# An antibody Fv against a formamidopyrimidine-DNA glycosylase domain protein

An arginine on a target helix sat at the centre of this site, within reach of both antibody chains. The target was an archaeal formamidopyrimidine-DNA glycosylase catalytic domain-containing protein. All structures and outcomes here were computed, with no affinity measurements behind them.

Target sequence: MPLGDPSGGSFEYTVEGLPESLAGAFIPVRDTGSSSRFYNRVLKMDLVSDDGETAVVGRKGFYLVLRKSQIFGVDTGIILGVDNPYDLHRRFIDEGVVFVRDPLRGPIGVYTSFRDEDGNVLHAVDRRAMGQRVDPPGTETDH

Starting Fv: VH: EVQLVESGGGLVQPGGSLRLSCAASGYTFTSHNIHWVRQAPGKGLEWVGYNYAGEDYTNYNEKFKGRFTISSDKSKNTAYLQMNSLRAEDTAVYYCSRERYPTGFDYWGQGTLVTVSS VL: DIQMTQSPSSLSASVGDRVTITCRASQAISKALAWYQQKPGKAPKLLIYSASSLHTGVPSRFSGSGSGTDFTLTISSLQPEDFATYYCQEDYGTPLTFGQGTKVEIK

HC and LC denote the binder's heavy and light chains, each numbered sequentially. The central arginine, target Arg41, formed salt bridges with HC Glu99 and LC Asp91. Each mutant was made from the best design so far and compared with it.

## CDR-H2 and the basic patch

The first mutant combined HC N33A, Y52F, E55S and P102E. HC Asn33 had hydrogen-bonded to target Lys44, Tyr52 had rested against that lysine, Glu55 had paired with target Arg59 and Lys60, and Pro102 had grazed the target. Predicted affinity turned out far lower. No reliable complex emerged; lost polar contacts were a plausible cause, though no substitution was isolated.

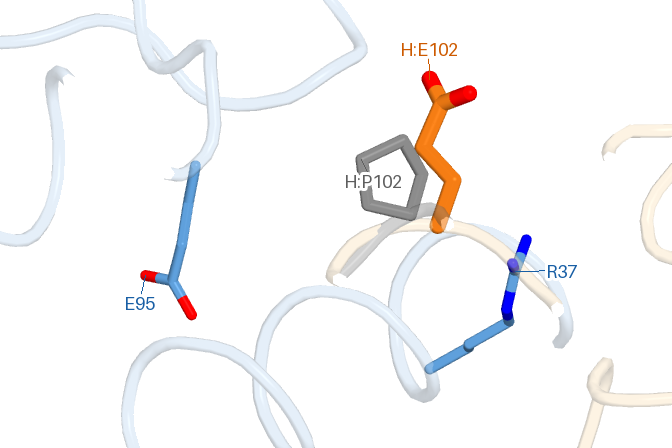
HC P102E overlaid on the earlier pose near target Arg37 and Glu95, with the old side chain gray, the new one orange and target residues blue. These views use one predicted model apiece and draw its polar contacts as dashes; the text goes by what most predictions agree on, which may be fewer bonds.

HC Y52M and E55R again replaced the ring beside target Lys44 and the acid facing Arg59 and Lys60. The pair made the modelled binder bind far worse. Its placement became uncertain, perhaps because arginine brought positive charge to an already positive patch.

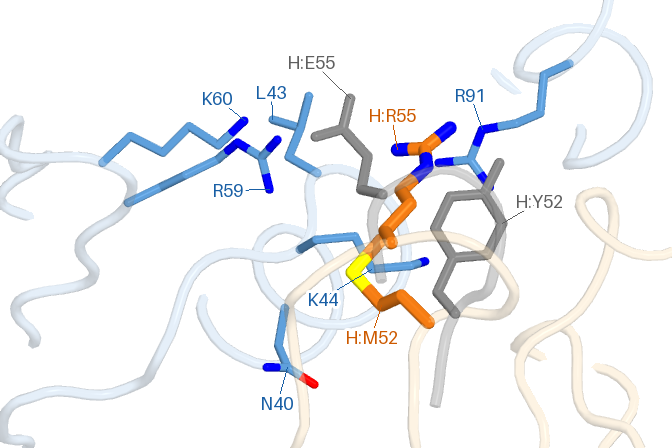
HC E55R and Y52M overlaid on the earlier pose near target Lys44, Arg59 and Lys60.

## CDR-H3 and the central pocket

HC Y101H changed a tyrosine that lay among target Arg37, Phe38, Arg41 and Val42 and hydrogen-bonded to Glu117. Under this substitution, predicted binding was much worse. No dependable pose was found. The smaller, more polar ring probably filled this partly hydrophobic pocket poorly.

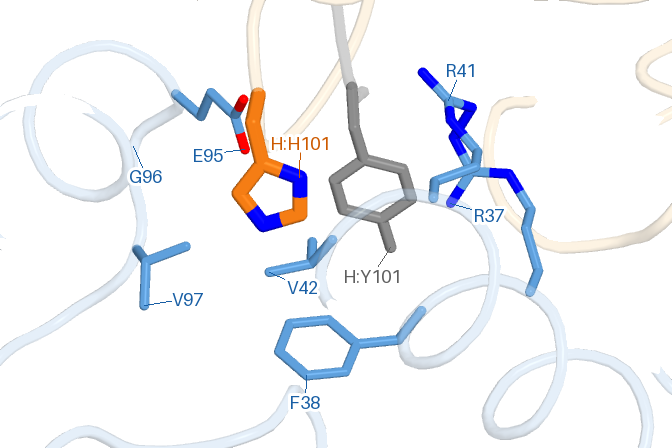
HC Y101H with target Arg37, Phe38, Arg41 and Val42.

HC Y101F removed only the hydroxyl that reached target Glu117. When it was introduced, predicted binding improved, and it was carried forward. Phenylalanine kept the pocket contacts without that hydrogen bond. Elsewhere, HC Ser31 gained contacts with target Arg91 and Asp94, and HC Asn33 bonded to the Arg41 backbone, while HC Arg100 stopped packing against Asp94. A small resettling of the interface may have explained the gain.

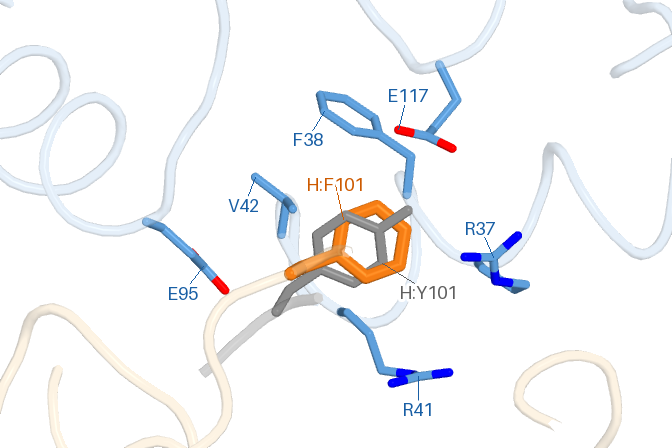
HC Y101F with target Arg37, Phe38, Arg41, Val42 and Glu117.

## Around the pocket

HC G54Q came with LC D91W. The glycine had only brushed target Arg91, whereas the aspartate had formed salt bridges with target Arg37 and Arg41. With these substitutions, the modelled association deteriorated sharply. No credible pose remained. Putting a bulky neutral ring where an acid had met the arginines was the likelier cause.

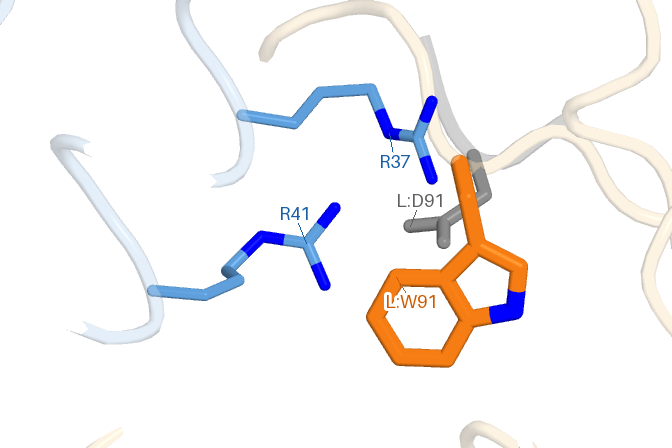
LC D91W overlaid on the earlier pose near target Arg37 and Arg41.

Next came HC S31G and Y57D. Ser31 had touched target Arg91 and hydrogen-bonded to Asp94; Tyr57 had lain against target Lys44 and bonded to Asn40 and Asp46. Predicted affinity turned out far lower. The complex could not be placed reliably. Aspartate lacked the ring's reach and may have been repelled by target Asp46.

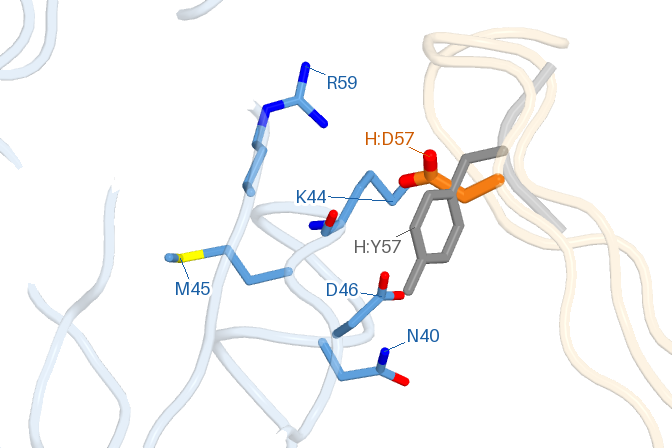
HC Y57D overlaid on the earlier pose near target Asn40, Lys44 and Asp46.

Another mutant combined HC S31Y, N59H and F101R with LC S30N. Besides the serine at target Asp94 and the pocket phenylalanine, it changed HC Asn59 and LC Ser30, which had skimmed target Asn40 and Ser34 respectively. The set made the modelled binder bind worse. HC Arg101 formed a salt bridge with target Glu117 but left Arg37 and Arg41. HC Tyr31 reached target Arg90 without retaining the Asp94 hydrogen bond, and LC Asn30 bonded to target Asp31. The new contacts apparently did not make up for those lost.

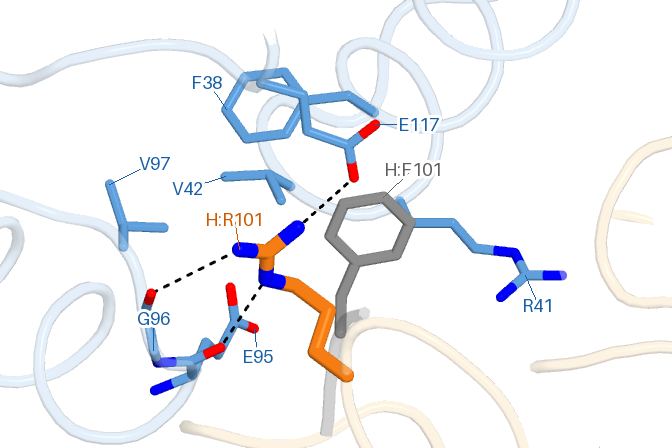
HC F101R with target Phe38, Val42, Glu95 and Glu117.

HC S31G was then tried alone, removing the side chain that met target Arg91 and Asp94. Under it, predicted binding was worse. Glycine made only glancing contact, so the lost hydrogen bond probably mattered. The drop was smaller than with HC Y57D included, which suggested that Tyr57 mattered too.

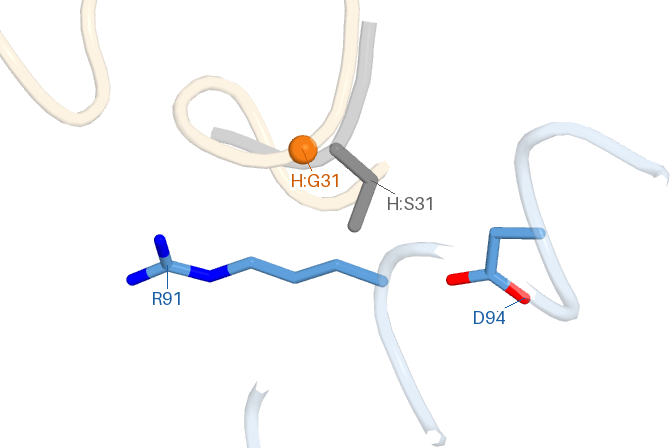
HC S31G with target Arg91 and Asp94.

LC Y92F altered a tyrosine that covered target Gly33 and Ser34 and hydrogen-bonded to Asp31. When it was introduced, predicted binding weakened greatly. The ring stayed against Gly33 and Ser34 but lost Asp31, pointing to the hydroxyl as an important anchor.

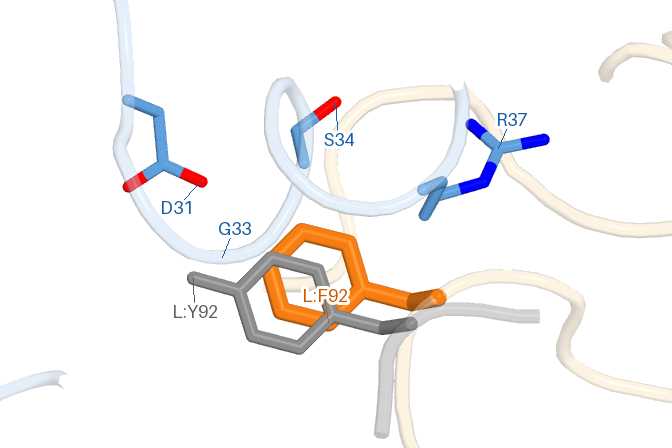
LC Y92F with target Asp31, Gly33 and Ser34.

HC F101I replaced the ring lying among target Arg37, Phe38, Arg41 and Val42. With it, the modelled association deteriorated severely. No trustworthy pose was obtained. Hydrophobicity alone seemed insufficient, perhaps because a branched side chain could not offer the arginines a flat aromatic face.

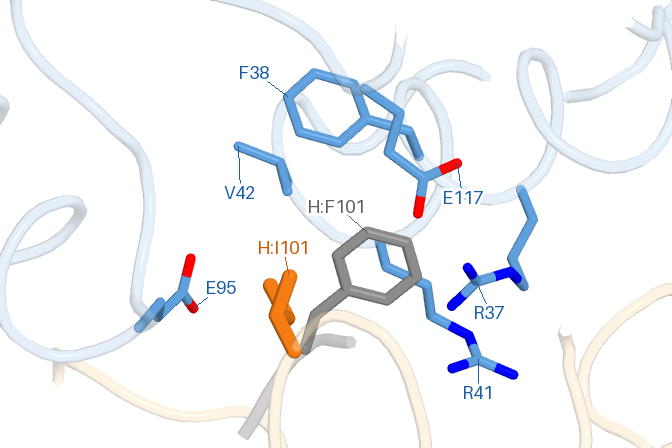
HC F101I with target Arg37, Phe38, Arg41 and Val42.

## The CDR-H1 and CDR-H2 face

HC T30Y and E55Q changed a threonine that grazed target Arg91 and the acid paired with Arg59 and Lys60. Predicted affinity turned out far lower. HC Tyr30 hydrogen-bonded to target Arg90 and HC Gln55 to Arg59, but the salt bridges vanished, as did the bond from HC Ser31 to target Asp94. Neutral hydrogen bonds were probably a poor exchange for charge pairing.

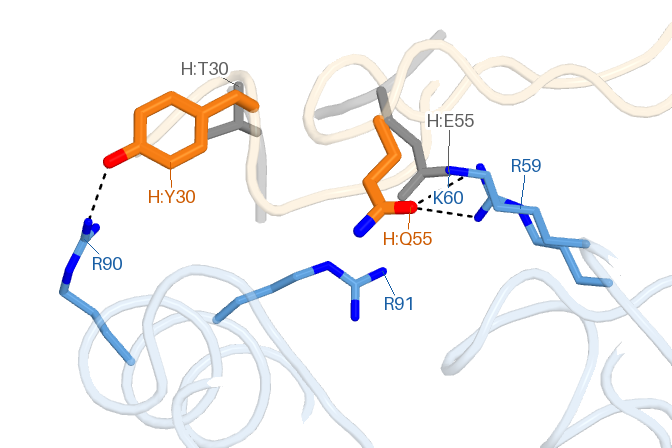
HC E55Q and T30Y with target Arg59, Lys60, Arg90 and Arg91.

HC H32Y enlarged a residue in faint contact with target Asp94 and Glu95. It made the modelled binder bind far worse. The tyrosine found no steady partner. Despite some new packing elsewhere, HC Ser31 left target Arg91 and HC Asn33 lost its bond to the Arg41 backbone, suggesting that the larger ring disturbed its loop.

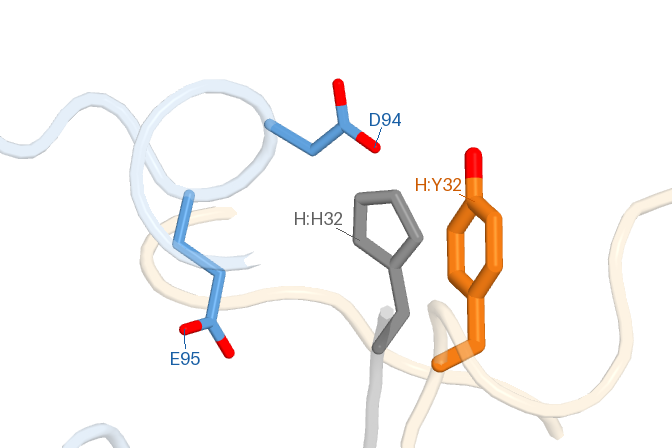
HC H32Y with target Asp94 and Glu95.

HC Y50V shortened a residue that hydrogen-bonded to the side chain and backbone of target Asn40 and leaned on Arg41. Under it, predicted binding was much worse. The pose became unreliable, presumably because valine could supply neither the hydroxyl nor the reach.

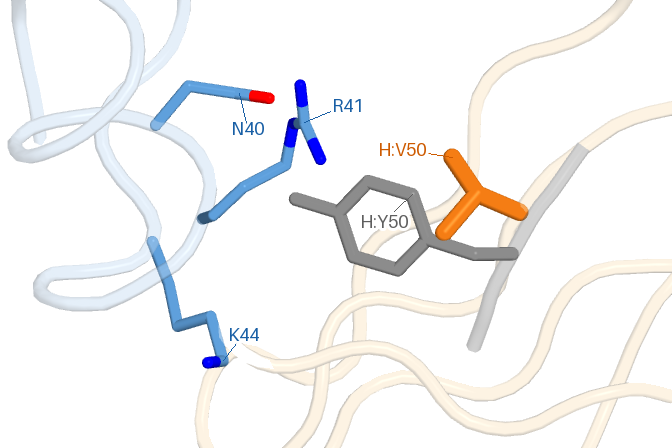
HC Y50V overlaid on the earlier pose near target Asn40, Arg41 and Lys44.

## The flanks and the pocket together

HC H32G and LC Y92L replaced the histidine near target Asp94 and Glu95 and the tyrosine bonded to target Asp31. When both were introduced, predicted binding weakened greatly. No convincing complex resulted. Leucine, like phenylalanine before it, lacked the hydroxyl, and glycine may also have loosened CDR-H1.

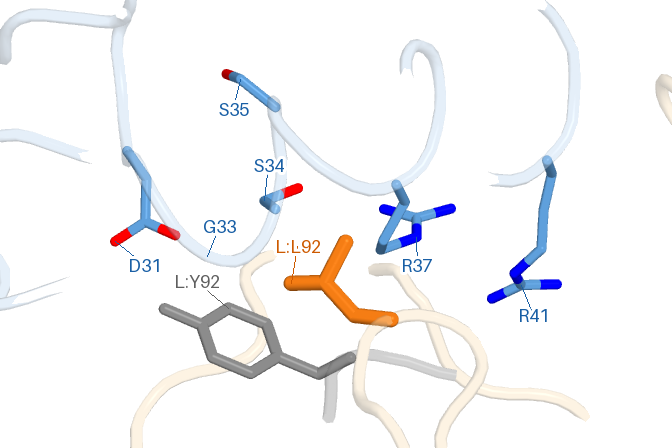
LC Y92L overlaid on the earlier pose near target Asp31, Gly33 and Ser34.

HC I34M, E55D, R100K and T103I came together. Ile34 and Thr103 had no steady target contact, Glu55 had paired with target Arg59 and Lys60, and Arg100 had touched target Glu95 and bonded to the Asp94 backbone. With this set, the modelled association improved, and all four were carried forward. HC Asp55 kept the salt bridge to Arg59, Lys100 only skimmed the target, and Met34 and Ile103 made no steady contact. These contacts did not explain the gain.

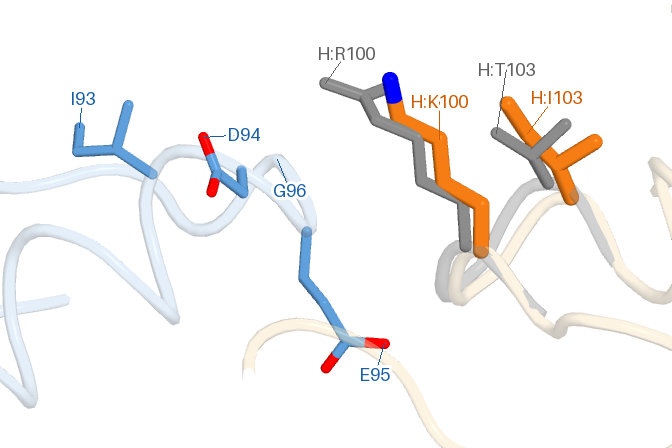
HC R100K and T103I with target Asp94 and Glu95.

HC Y52W and F101Y changed the tyrosine that lay against target Lys44, by then also bonded to Arg91, and the pocket phenylalanine. Predicted affinity turned out higher, and both were kept. HC Trp52 lay against Lys44 and Arg91, while the restored Tyr101 hydrogen-bonded to target Arg37 and Glu117 and also touched Glu95. Since phenylalanine had earlier outperformed tyrosine, the gain may have come from the tryptophan or from the changed surroundings.

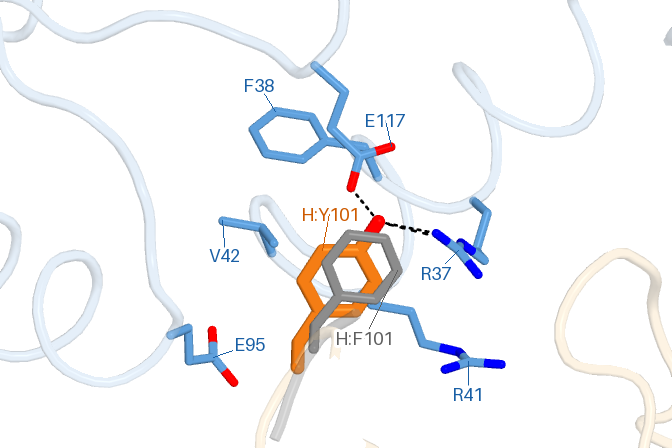
HC F101Y with target Arg37, Phe38, Arg41, Glu95 and Glu117.

HC W52S, K100S and Y101W were combined with LC Y92N. They replaced the ring at target Lys44 and Arg91, a lysine grazing Asp94, the pocket tyrosine and the tyrosine bonded to Asp31. The set made the modelled binder bind far worse. HC Trp101 occupied the pocket without the hydroxyl's bonds, and HC Ser52 bonded to target Arg91 but offered less surface. LC Asn92 traded target Asp31 for the Ser34 backbone, and HC Asp55 lost Lys60. Several losses probably added up.

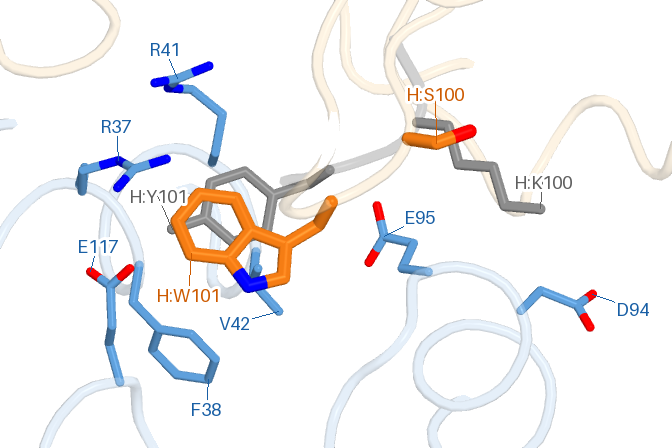
HC Y101W and K100S with target Arg37, Phe38, Arg41, Asp94 and Glu117.

## What the site favored

The best design overall carried HC I34M, Y52W, E55D, R100K and T103I, with position 101 back at tyrosine. It was predicted to bind far better than the start, with a confidently modelled interface.

Final Fv: VH: EVQLVESGGGLVQPGGSLRLSCAASGYTFTSHNMHWVRQAPGKGLEWVGYNWAGDDYTNYNEKFKGRFTISSDKSKNTAYLQMNSLRAEDTAVYYCSREKYPIGFDYWGQGTLVTVSS VL: DIQMTQSPSSLSASVGDRVTITCRASQAISKALAWYQQKPGKAPKLLIYSASSLHTGVPSRFSGSGSGTDFTLTISSLQPEDFATYYCQEDYGTPLTFGQGTKVEIK

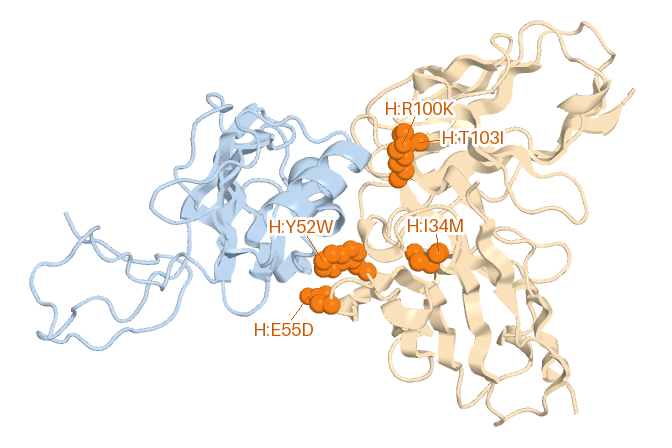
The whole final complex, with the target pale blue, the binder pale orange and side chains that differ from the start as orange spheres.

The predictions favored phenylalanine or tyrosine at HC 101, in the pocket formed by target Arg37, Phe38, Arg41 and Val42. Histidine and isoleucine failed there, and arginine and tryptophan appeared only in losing combinations. The best designs kept acids against the target's basic residues: LC Asp91 at Arg37 and Arg41, HC Glu99 at Arg41, and aspartate or glutamate at HC 55 facing Arg59 and Lys60.

Around that core, the models favored tyrosines at HC 50 for target Asn40, HC 57 for Asn40 and Asp46, and LC 92 for Asp31. They also favored a large aromatic at HC 52 beside target Lys44 and Arg91, and retaining HC Ser31, His32 and Asn33. They argued against neutralizing or reversing the acids, shrinking those aromatics, enlarging HC 32 or removing the hydroxyl from LC 92.